The target was a RimJ/RimL family protein N-acetyltransferase from Bacteroidota.

Target sequence: MITLQPFEEEDFQRLISWLDNEELLVQFGGPLFSFPLTSAQLQNYKNDKSRLSFKVISLPDQEVIGHAELFPSDEEKTIKICRVLIGAETKRGQGSGQQVINELLKISFLQLGKEKVELNVYDWNTNAIKCYEKAGFILNANKTSQMVIKGNTWTAVNMSIDKQHWI

Starting nanobody, numbered sequentially along its chain: QVQLQESGGGLVQPGGSLRLSCAASGRTFSNAFMSWFRQAPGKEREFVAVAYGSGGQTFYADSVQGRFTVSRDDAKNTVYLQMNSLKPEDTAVYYCAIFDSLVARSDADYWGQGTQVTVSS

Predicted starting complex, target first:
């Protein structure tokens, strides 16, 4: 079981410690950050008032184990899930990522009044795609983007879920 | 026992301003999502604004962005909604809502009774 609380300055060093190599940082934040990640960069990240950023807490032991974010979409009544990370190595593979997605959907649909939630995921990340499919997300084949990372082309695919199909 | 009390509603002309207050009692809500919702006649309750976190993070419905400002005073356990440039479509009952920082529910933990805002010439 997990819960979400506001991401605050006290969490900066922990997040920096989880993103300790350039490839992980690019996967987490795309062009938003430059390696090495710094507190100054996270202050700028937090200063974007339109962004809802969270720390992920494991309820049995109350350990901070991850990060998550909701960011506005250009599409009306739609919000994006961004930058989901389970940083605590001992908590990976225990369904924590799926629990985070479920909590973000509750916030989006029930608290923020959104009717659709979307995300982008790299097509090679089959575990994340399976996680999102279990939560009810569907693939939007017409919405892709590409970037070149260290000479390799990475393709991100869009997935979404409508409130009507959420339960 | 937690209670939420809205105040500051009333009748105002288009282009006018109102400031709503919601005082919470019974416990403090330092990590909570302190939110405003509204319900116009014949419509579903809709999100307006939320204030959360120590950094003053706020989020607004598209229809009120740039006109409304949400803020909170944690010492007074109170959330405010400053409504400027009011339009007839802003007419609704406005509700204060609190979602606990331990978000595990499908509905707000606490709701106020509502305060009427009417924008009419």
């Amino acid at each position: 079981m997990i819960t979400l609380q506001p991401f605050e300055e006290e969490d900066f060093q922990r997040l920096i410690s989880w993103l300790d190599n350039e490839e992980l940082l690019v996967q987490f934040g795309g062009p938003l950050f430059s390696f090495p990640l710094t507190s100054a960069q996270l202050q700028n990240y937090k200063n974007d008032k339109s962004r809802l950023s969270f720390k992920v807490i494991s309820l049995p032991d109350q350990e901070v184990i991850g990060h998550a974010e909701l960011f506005p979409s250009d599409e009306e009544k739609t919000i994006k899930i961004c930058r989901v990370l389970i940083g605590a190595e001992t908590k990976r593979g225990q369904g924590s990522g799926q629990q985070v997605i479920n909590e973000l959907l509750k916030i989006s649909f029930l608290q923020l009044g959104k009717e659709k939630v979307e995300l982008n995921v790299y097509d090679w990340n089959t575990n994340a795609i399976k996680c999102y499919e279990k939560a009810g997300f569907i693939l939007n084949a017409n919405k892709t983007s590409q970037m070149v990372i260290k000479g390799n082309t990475w393709t991100a695919v869009n997935m979404s879920i409508d409130k009507q199909h959420w339960i | 026992q937690v209670q939420l009390q809205e105040s500051g509603g009333g009748l105002v002309q288009p282009g006018g301003s109102l400031r709503l207050s919601c005082a919470a009692s019974g416990r403090t809500f330092s990590n909570a999502f302190m939110s405003w919702f509204r319900q116009a006649p014949g419509k579903e309750r809709e999100f307006v604004a939320v204030a959360y976190g120590s950094g003053g993070q706020t989020f607004y419905a598209d229809s009120v962005q740039g006109r409304f400002t949400v803020s909170r005073d944690d010492a007074k356990n109170t959330v405010y909604l400053q409504m400027n440039s009011l339009k007839p479509e802003d007419t609704a009952v406005y509700y204060c809502a609190i979602f606990d920082s331990l978000v595990a529910r499908s509905d707000a933990d606490y709701w106020g009774q509502g305060t009427q805002v009417t924008v009419s010439s």

All structures and outcomes here came from computation, so every verdict reflects a prediction rather than a measured affinity.

## Step 1: Ala104 to Asn

Swapping Ala104 to Asn in CDR3 left predicted binding about the same, and the starting design remained the incumbent. Alanine had grazed the target's helical Glu103 and Lys106. Asparagine found no lasting partner, and binder Ser101 lost its backbone hydrogen bond to target Thr3, at no evident cost.

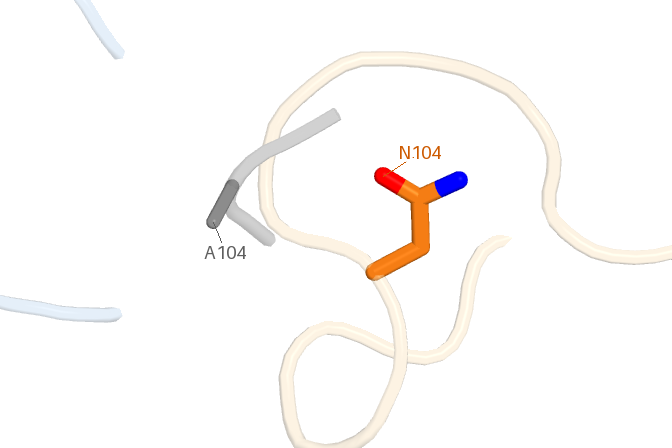
Ala104 to Asn, with the old binder overlaid on the new pose: the old side chain is gray and the new one orange, while target residues, blue elsewhere, are too distant to draw. The close-ups each come from a single predicted structure, whose polar contacts are dashed; the text goes by what most predictions agree on, which may be fewer bonds.

## Step 2: Gly53 to Ser

Changing Gly53 to Ser in CDR2 was predicted to impair binding, and the swap was dropped. Glycine had lightly touched target Pro6 and Glu8, while the variant could not be placed reliably. The loop may have needed glycine's small size or backbone freedom.

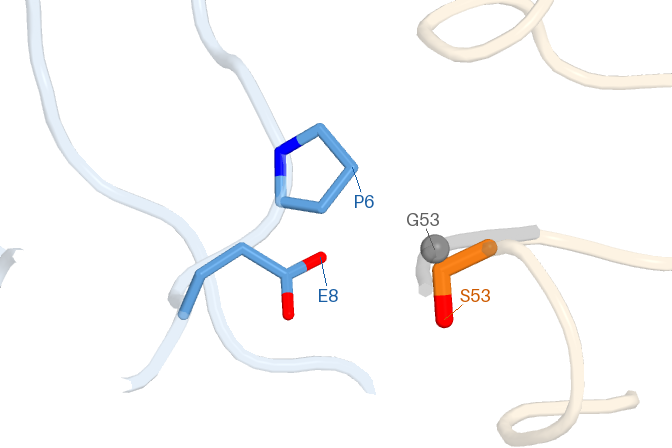
Gly53 to Ser, with target Pro6 and Glu8.

## Step 3: Leu102 to Gln

Leu102 to Gln, in CDR3, came out level in the prediction, so the incumbent stayed. Both side chains merely brushed the target's Thr3, Gln5 and Leu59. Such loose contact apparently made little distinction between a hydrophobic group and a polar one.

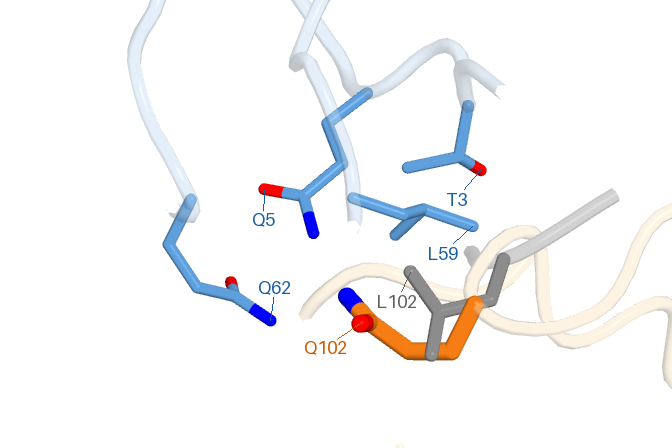
Leu102 to Gln, with target Thr3, Gln5, Leu59 and Gln62.

## Step 4: Tyr52 to Ser

Replacing CDR2's Tyr52 with Ser was predicted to stabilize the complex, and this variant became the incumbent. Tyrosine had packed against target Pro6 and Leu52 and hydrogen-bonded to the backbone of target Ser53. Serine kept only slight contact, and the bond from binder Ser101 to target Thr3 disappeared.

However, binder Phe33 now packed against target Gln5 and Pro6, and binder Val50 against target Leu52. Removing the ring probably let these neighbors settle onto the target's strands. A residue can make good contacts and still obstruct a better fit.

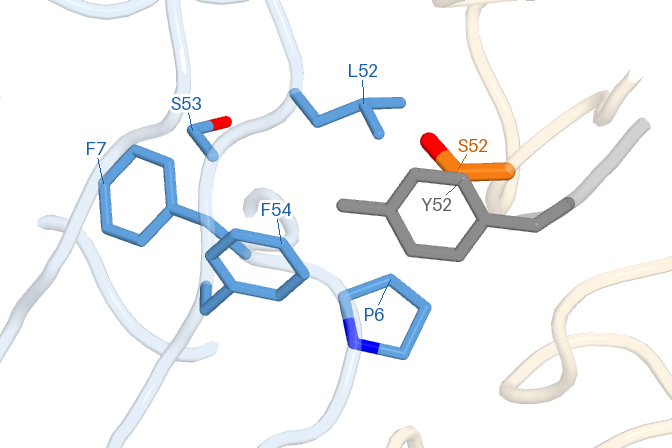
Tyr52 to Ser, with target Pro6, Phe7, Leu52, Ser53 and Phe54.

## Step 5: Phe99 to Tyr

Phe99 to Tyr, in CDR3, came out behind in the prediction and was discarded. Either ring rested against target Gln111. Elsewhere, binder Thr58 and Ser106 gained contacts with target Lys49 and Leu110, respectively. The binder lost Ser54's hydrogen bond to target Lys46, Ser101's packing on Thr3 and Leu102's backbone pairing with Leu4. The added hydroxyl may have shifted the fit unfavorably.

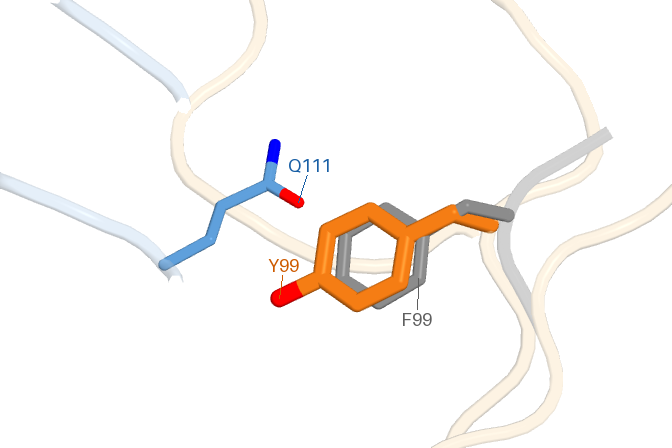
Phe99 to Tyr, with target Gln111.

## Step 6: Ser52 to Trp

The CDR2 swap Ser52 to Trp was predicted to destabilize the complex, so serine stayed. Tryptophan lay across target Gln5, Pro6, Leu52, Ser53 and Phe54, but the packing that binder Phe33 and Val50 had gained in step 4 vanished. As with tyrosine, a bulky ring seemed to hold its neighbors off the target.

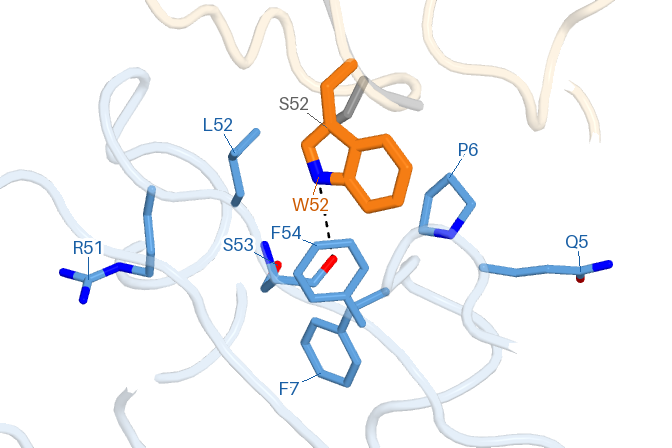
Ser52 to Trp, with target residues including Gln5, Pro6, Leu52, Ser53 and Phe54.

## Step 7: Gly56 to Ala

With Gly56 changed to Ala in CDR2, the design came out far behind in the prediction and was set aside. Glycine had only skimmed target Lys49, and the variant had no dependable pose. So faint a contact did not explain the loss; perhaps the loop required a backbone shape that glycine adopts more easily.

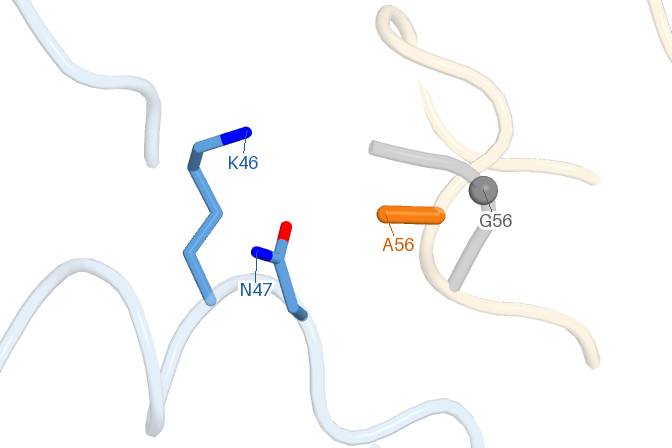
Gly56 to Ala, with target Lys46 and Asn47.

## Step 8: Gly53 to Glu

Gly53 to Glu, also in CDR2, was predicted to impair binding severely, and glycine was retained. The variant's placement was uncertain. Since even serine had fared poorly beside target Pro6 and Glu8, crowding or backbone strain was plausible, perhaps compounded by repulsion from Glu8.

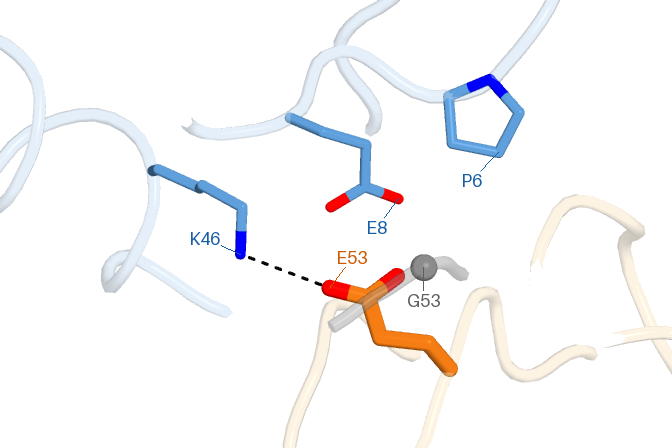
Gly53 to Glu, with target Pro6, Glu8 and Lys46.

## Step 9: Gln57 to Thr

Exchanging Gln57 for Thr in CDR2 was predicted to destabilize the complex greatly, leaving the incumbent in place. Glutamine had hydrogen-bonded to target Ser53 and the Lys46 backbone while packing against Arg51 and Leu52. No trustworthy pose emerged with threonine, whose short, branched side chain probably could not reach those partners.

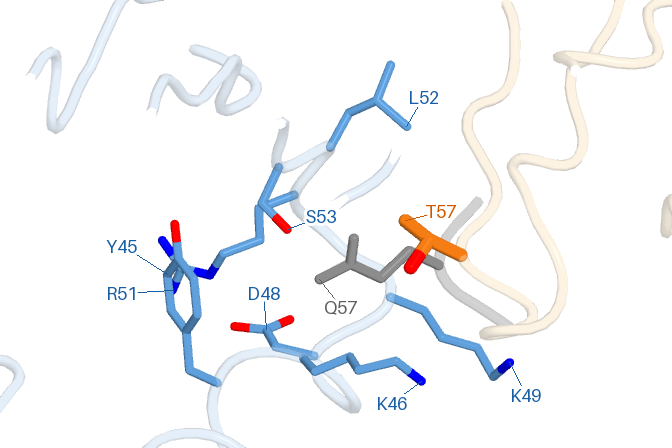
Gln57 to Thr, with target residues including Lys46, Arg51, Leu52 and Ser53.

## Step 10: Val103 to Ser

Val103 to Ser, in CDR3, came out ahead in the prediction and was carried forward. Both residues made a backbone hydrogen bond to target Gln111. The gains lay elsewhere: binder Thr58 bonded to the backbone of target Lys49, and the backbone of binder Leu102 to target Thr3. A smaller, unbranched side chain may have helped the loop settle.

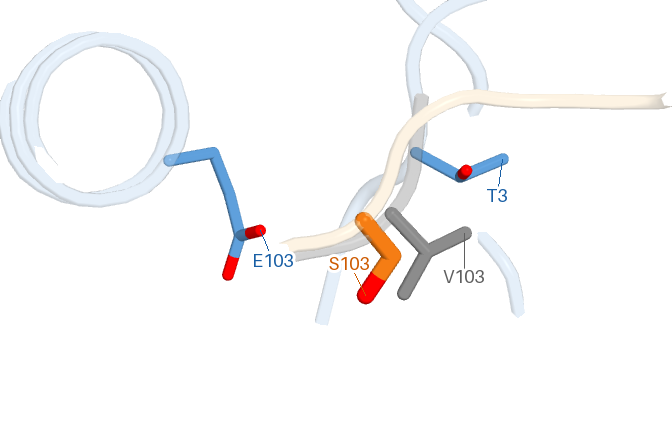
Val103 to Ser, with target Thr3 and Glu103.

## Step 11: Asn31 to His

In CDR1, Asn31 to His was predicted to improve binding, giving a new incumbent. Asparagine had made glancing contact with target Pro6, Glu8 and Glu10, whereas histidine packed against Glu8. Its broad, polar ring likely suited this acidic neighbor, enough to outweigh a lost hydrogen bond between binder Ser101 and target Thr3.

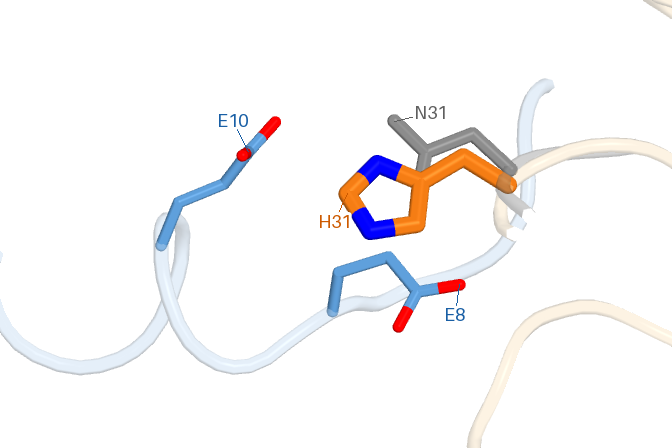
Asn31 to His, with target Glu8 and Glu10.

## Step 12: Phe99 to Tyr

On the updated incumbent, CDR3's Phe99 to Tyr was predicted to impair binding and was not kept. Both rings now had only marginal contact with target Gln111, so the contacts offered no explanation. Phenylalanine had nevertheless been preferred in two backgrounds.

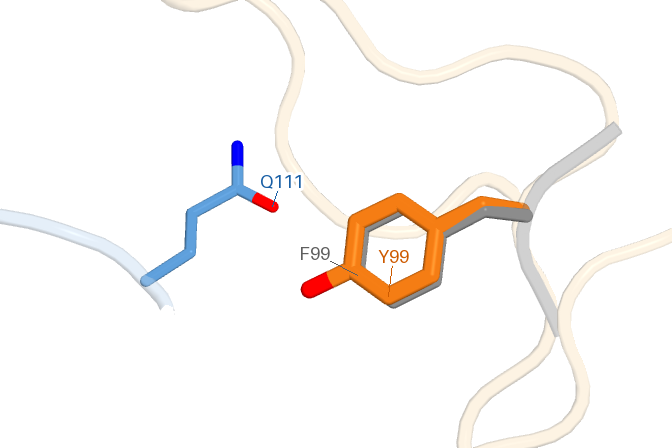
Phe99 to Tyr in the updated design, with target Gln111.

## Step 13: Phe59 to Leu

Swapping Phe59 to Leu in CDR2 was predicted to stabilize the complex, and the variant took over as incumbent. Leucine preserved the packing against target Leu52, Pro72, Ile79 and Leu112, giving up only Lys114. Binder Gln57 also gained hydrogen bonds to the backbones of target Tyr45 and Asp48. The smaller side chain seemingly satisfied the hydrophobic patch while letting CDR2 sit more snugly.

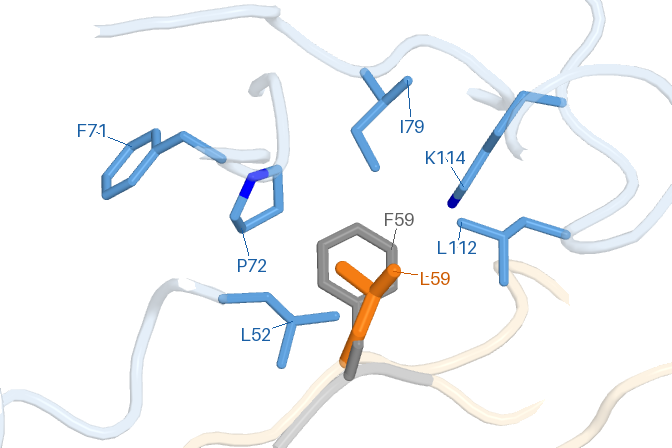
Phe59 to Leu, with target Leu52, Phe71, Pro72, Ile79, Leu112 and Lys114.

## Step 14: Asp100 to Glu

Predicted binding was essentially unchanged by Asp100 to Glu in CDR3, and aspartate stayed. It had lightly touched target Gln5 and Pro6, while glutamate grazed only Gln5. The longer side chain kept the same charge and found no new partner.

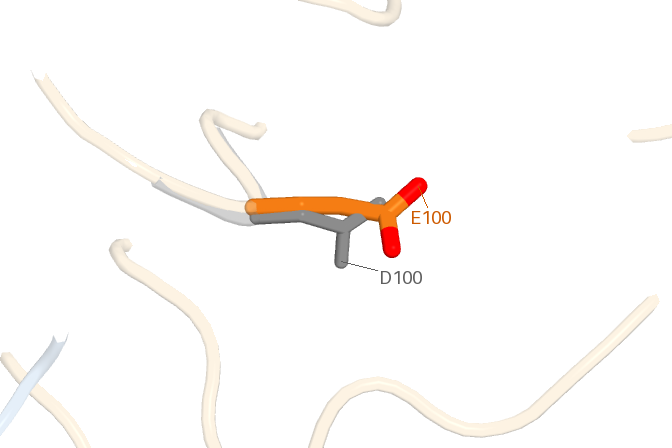
Asp100 to Glu, with no target residue near enough to draw.

## Step 15: Ser54 to Asp

The CDR2 swap Ser54 to Asp came out far behind in the prediction and was rejected. Serine had hydrogen-bonded to target Glu8 and Lys46, engaging Glu8 through its backbone as well. Aspartate instead put a negative charge beside Glu8, and binder Leu59 lost its packing against target Ile79 and Leu112. Broken bonds and repulsion probably both contributed.

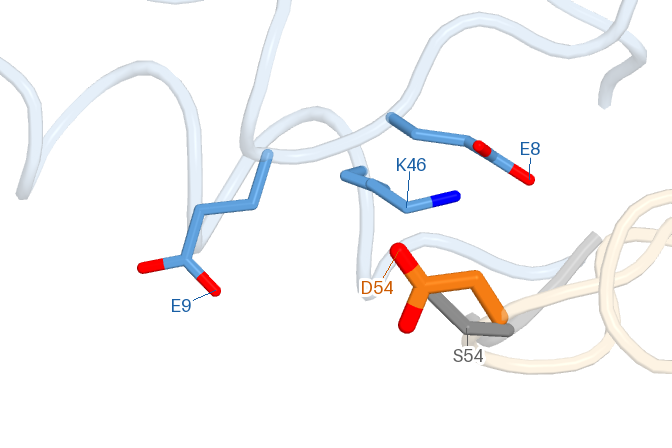
Ser54 to Asp, with target Glu8, Glu9 and Lys46.

## Step 16: Phe33 to Gly

Changing Phe33 to Gly in CDR1 was predicted to destabilize the complex substantially, so the incumbent held. The ring had covered target Gln5, Pro6 and Phe54, and without it the binder could not be positioned with confidence. Bulk at this position appeared to serve as an anchor.

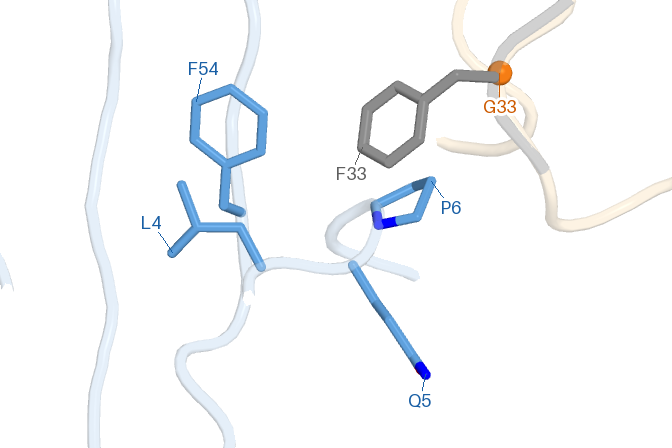
Phe33 to Gly, overlaid on the earlier design's pose, with target Leu4, Gln5, Pro6 and Phe54.

## Step 17: Ser54 to Gly

Ser54 to Gly, in CDR2, was predicted to impair binding sharply, and serine remained. Glycine made a backbone hydrogen bond to target Lys46 but none to Glu8. Binder His31 also left Glu8, and binder Gln57 lost its bonds to target Tyr45 and Asp48. New contacts from binder Phe47, Ser101 and Leu102 did not compensate. Because glycine is uncharged, this result suggested that serine's hydroxyl mattered beyond simply avoiding repulsion.

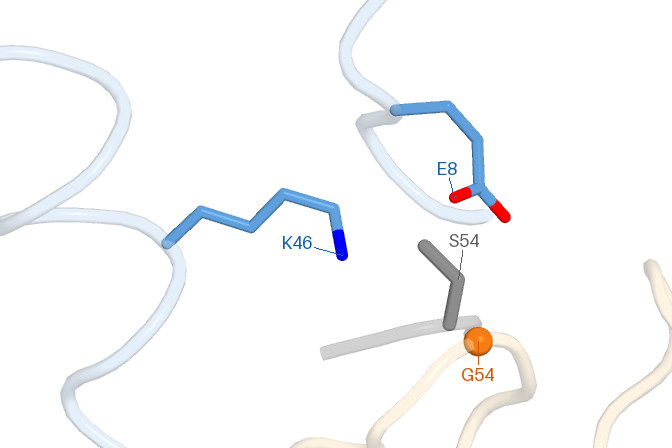
Ser54 to Gly, with target Glu8 and Lys46.

## What the predictions favored

The best design, reached in step 13, combined Asn31 to His, Tyr52 to Ser, Phe59 to Leu and Val103 to Ser. It had a confidently modelled interface and came out far ahead of the starting nanobody in the prediction.

Final sequence: QVQLQESGGGLVQPGGSLRLSCAASGRTFSHAFMSWFRQAPGKEREFVAVASGSGGQTLYADSVQGRFTVSRDDAKNTVYLQMNSLKPEDTAVYYCAIFDSLSARSDADYWGQGTQVTVSS

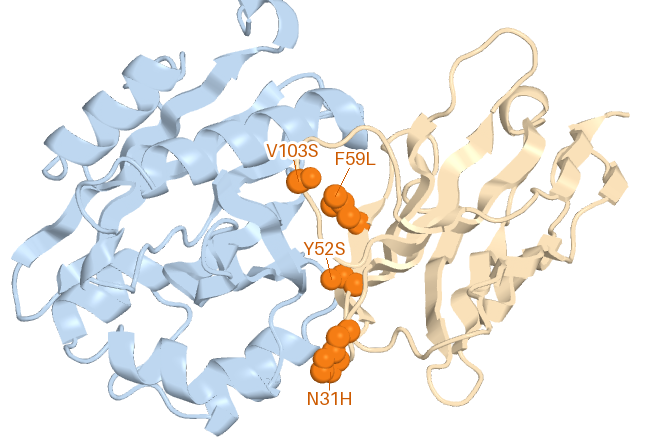
The final complex, with the target pale blue, the binder pale orange and the side chains that differ from the start shown as orange spheres.

For packing, the predictions favored an aromatic ring at binder position 33 against target Gln5, Pro6 and Phe54, and a medium-sized hydrophobic residue at 59 against target Leu52, Pro72, Ile79 and Leu112. A small residue at 52 seemed to make room for Phe33 and Val50.

Among polar contacts, they favored the binder's Ser54 hydroxyl between target Glu8 and Lys46, His31 against Glu8, and the long amide of Gln57 reaching target Ser53 and the backbone around Lys46. Framework Asp62 formed a salt bridge with target Lys114, though its value was untested. CDR3 bound largely through its backbone to target Thr3, Leu4, Glu103 and Gln111; it preferred serine over valine at 103 and tolerated the swaps tried at 100, 102 and 104.

The predictions argued against large rings at binder position 52, replacing Gly53 or Gly56, negative charge beside target Glu8, a hydroxyl on Phe99, and trimming the side chains of Phe33, Ser54 or Gln57.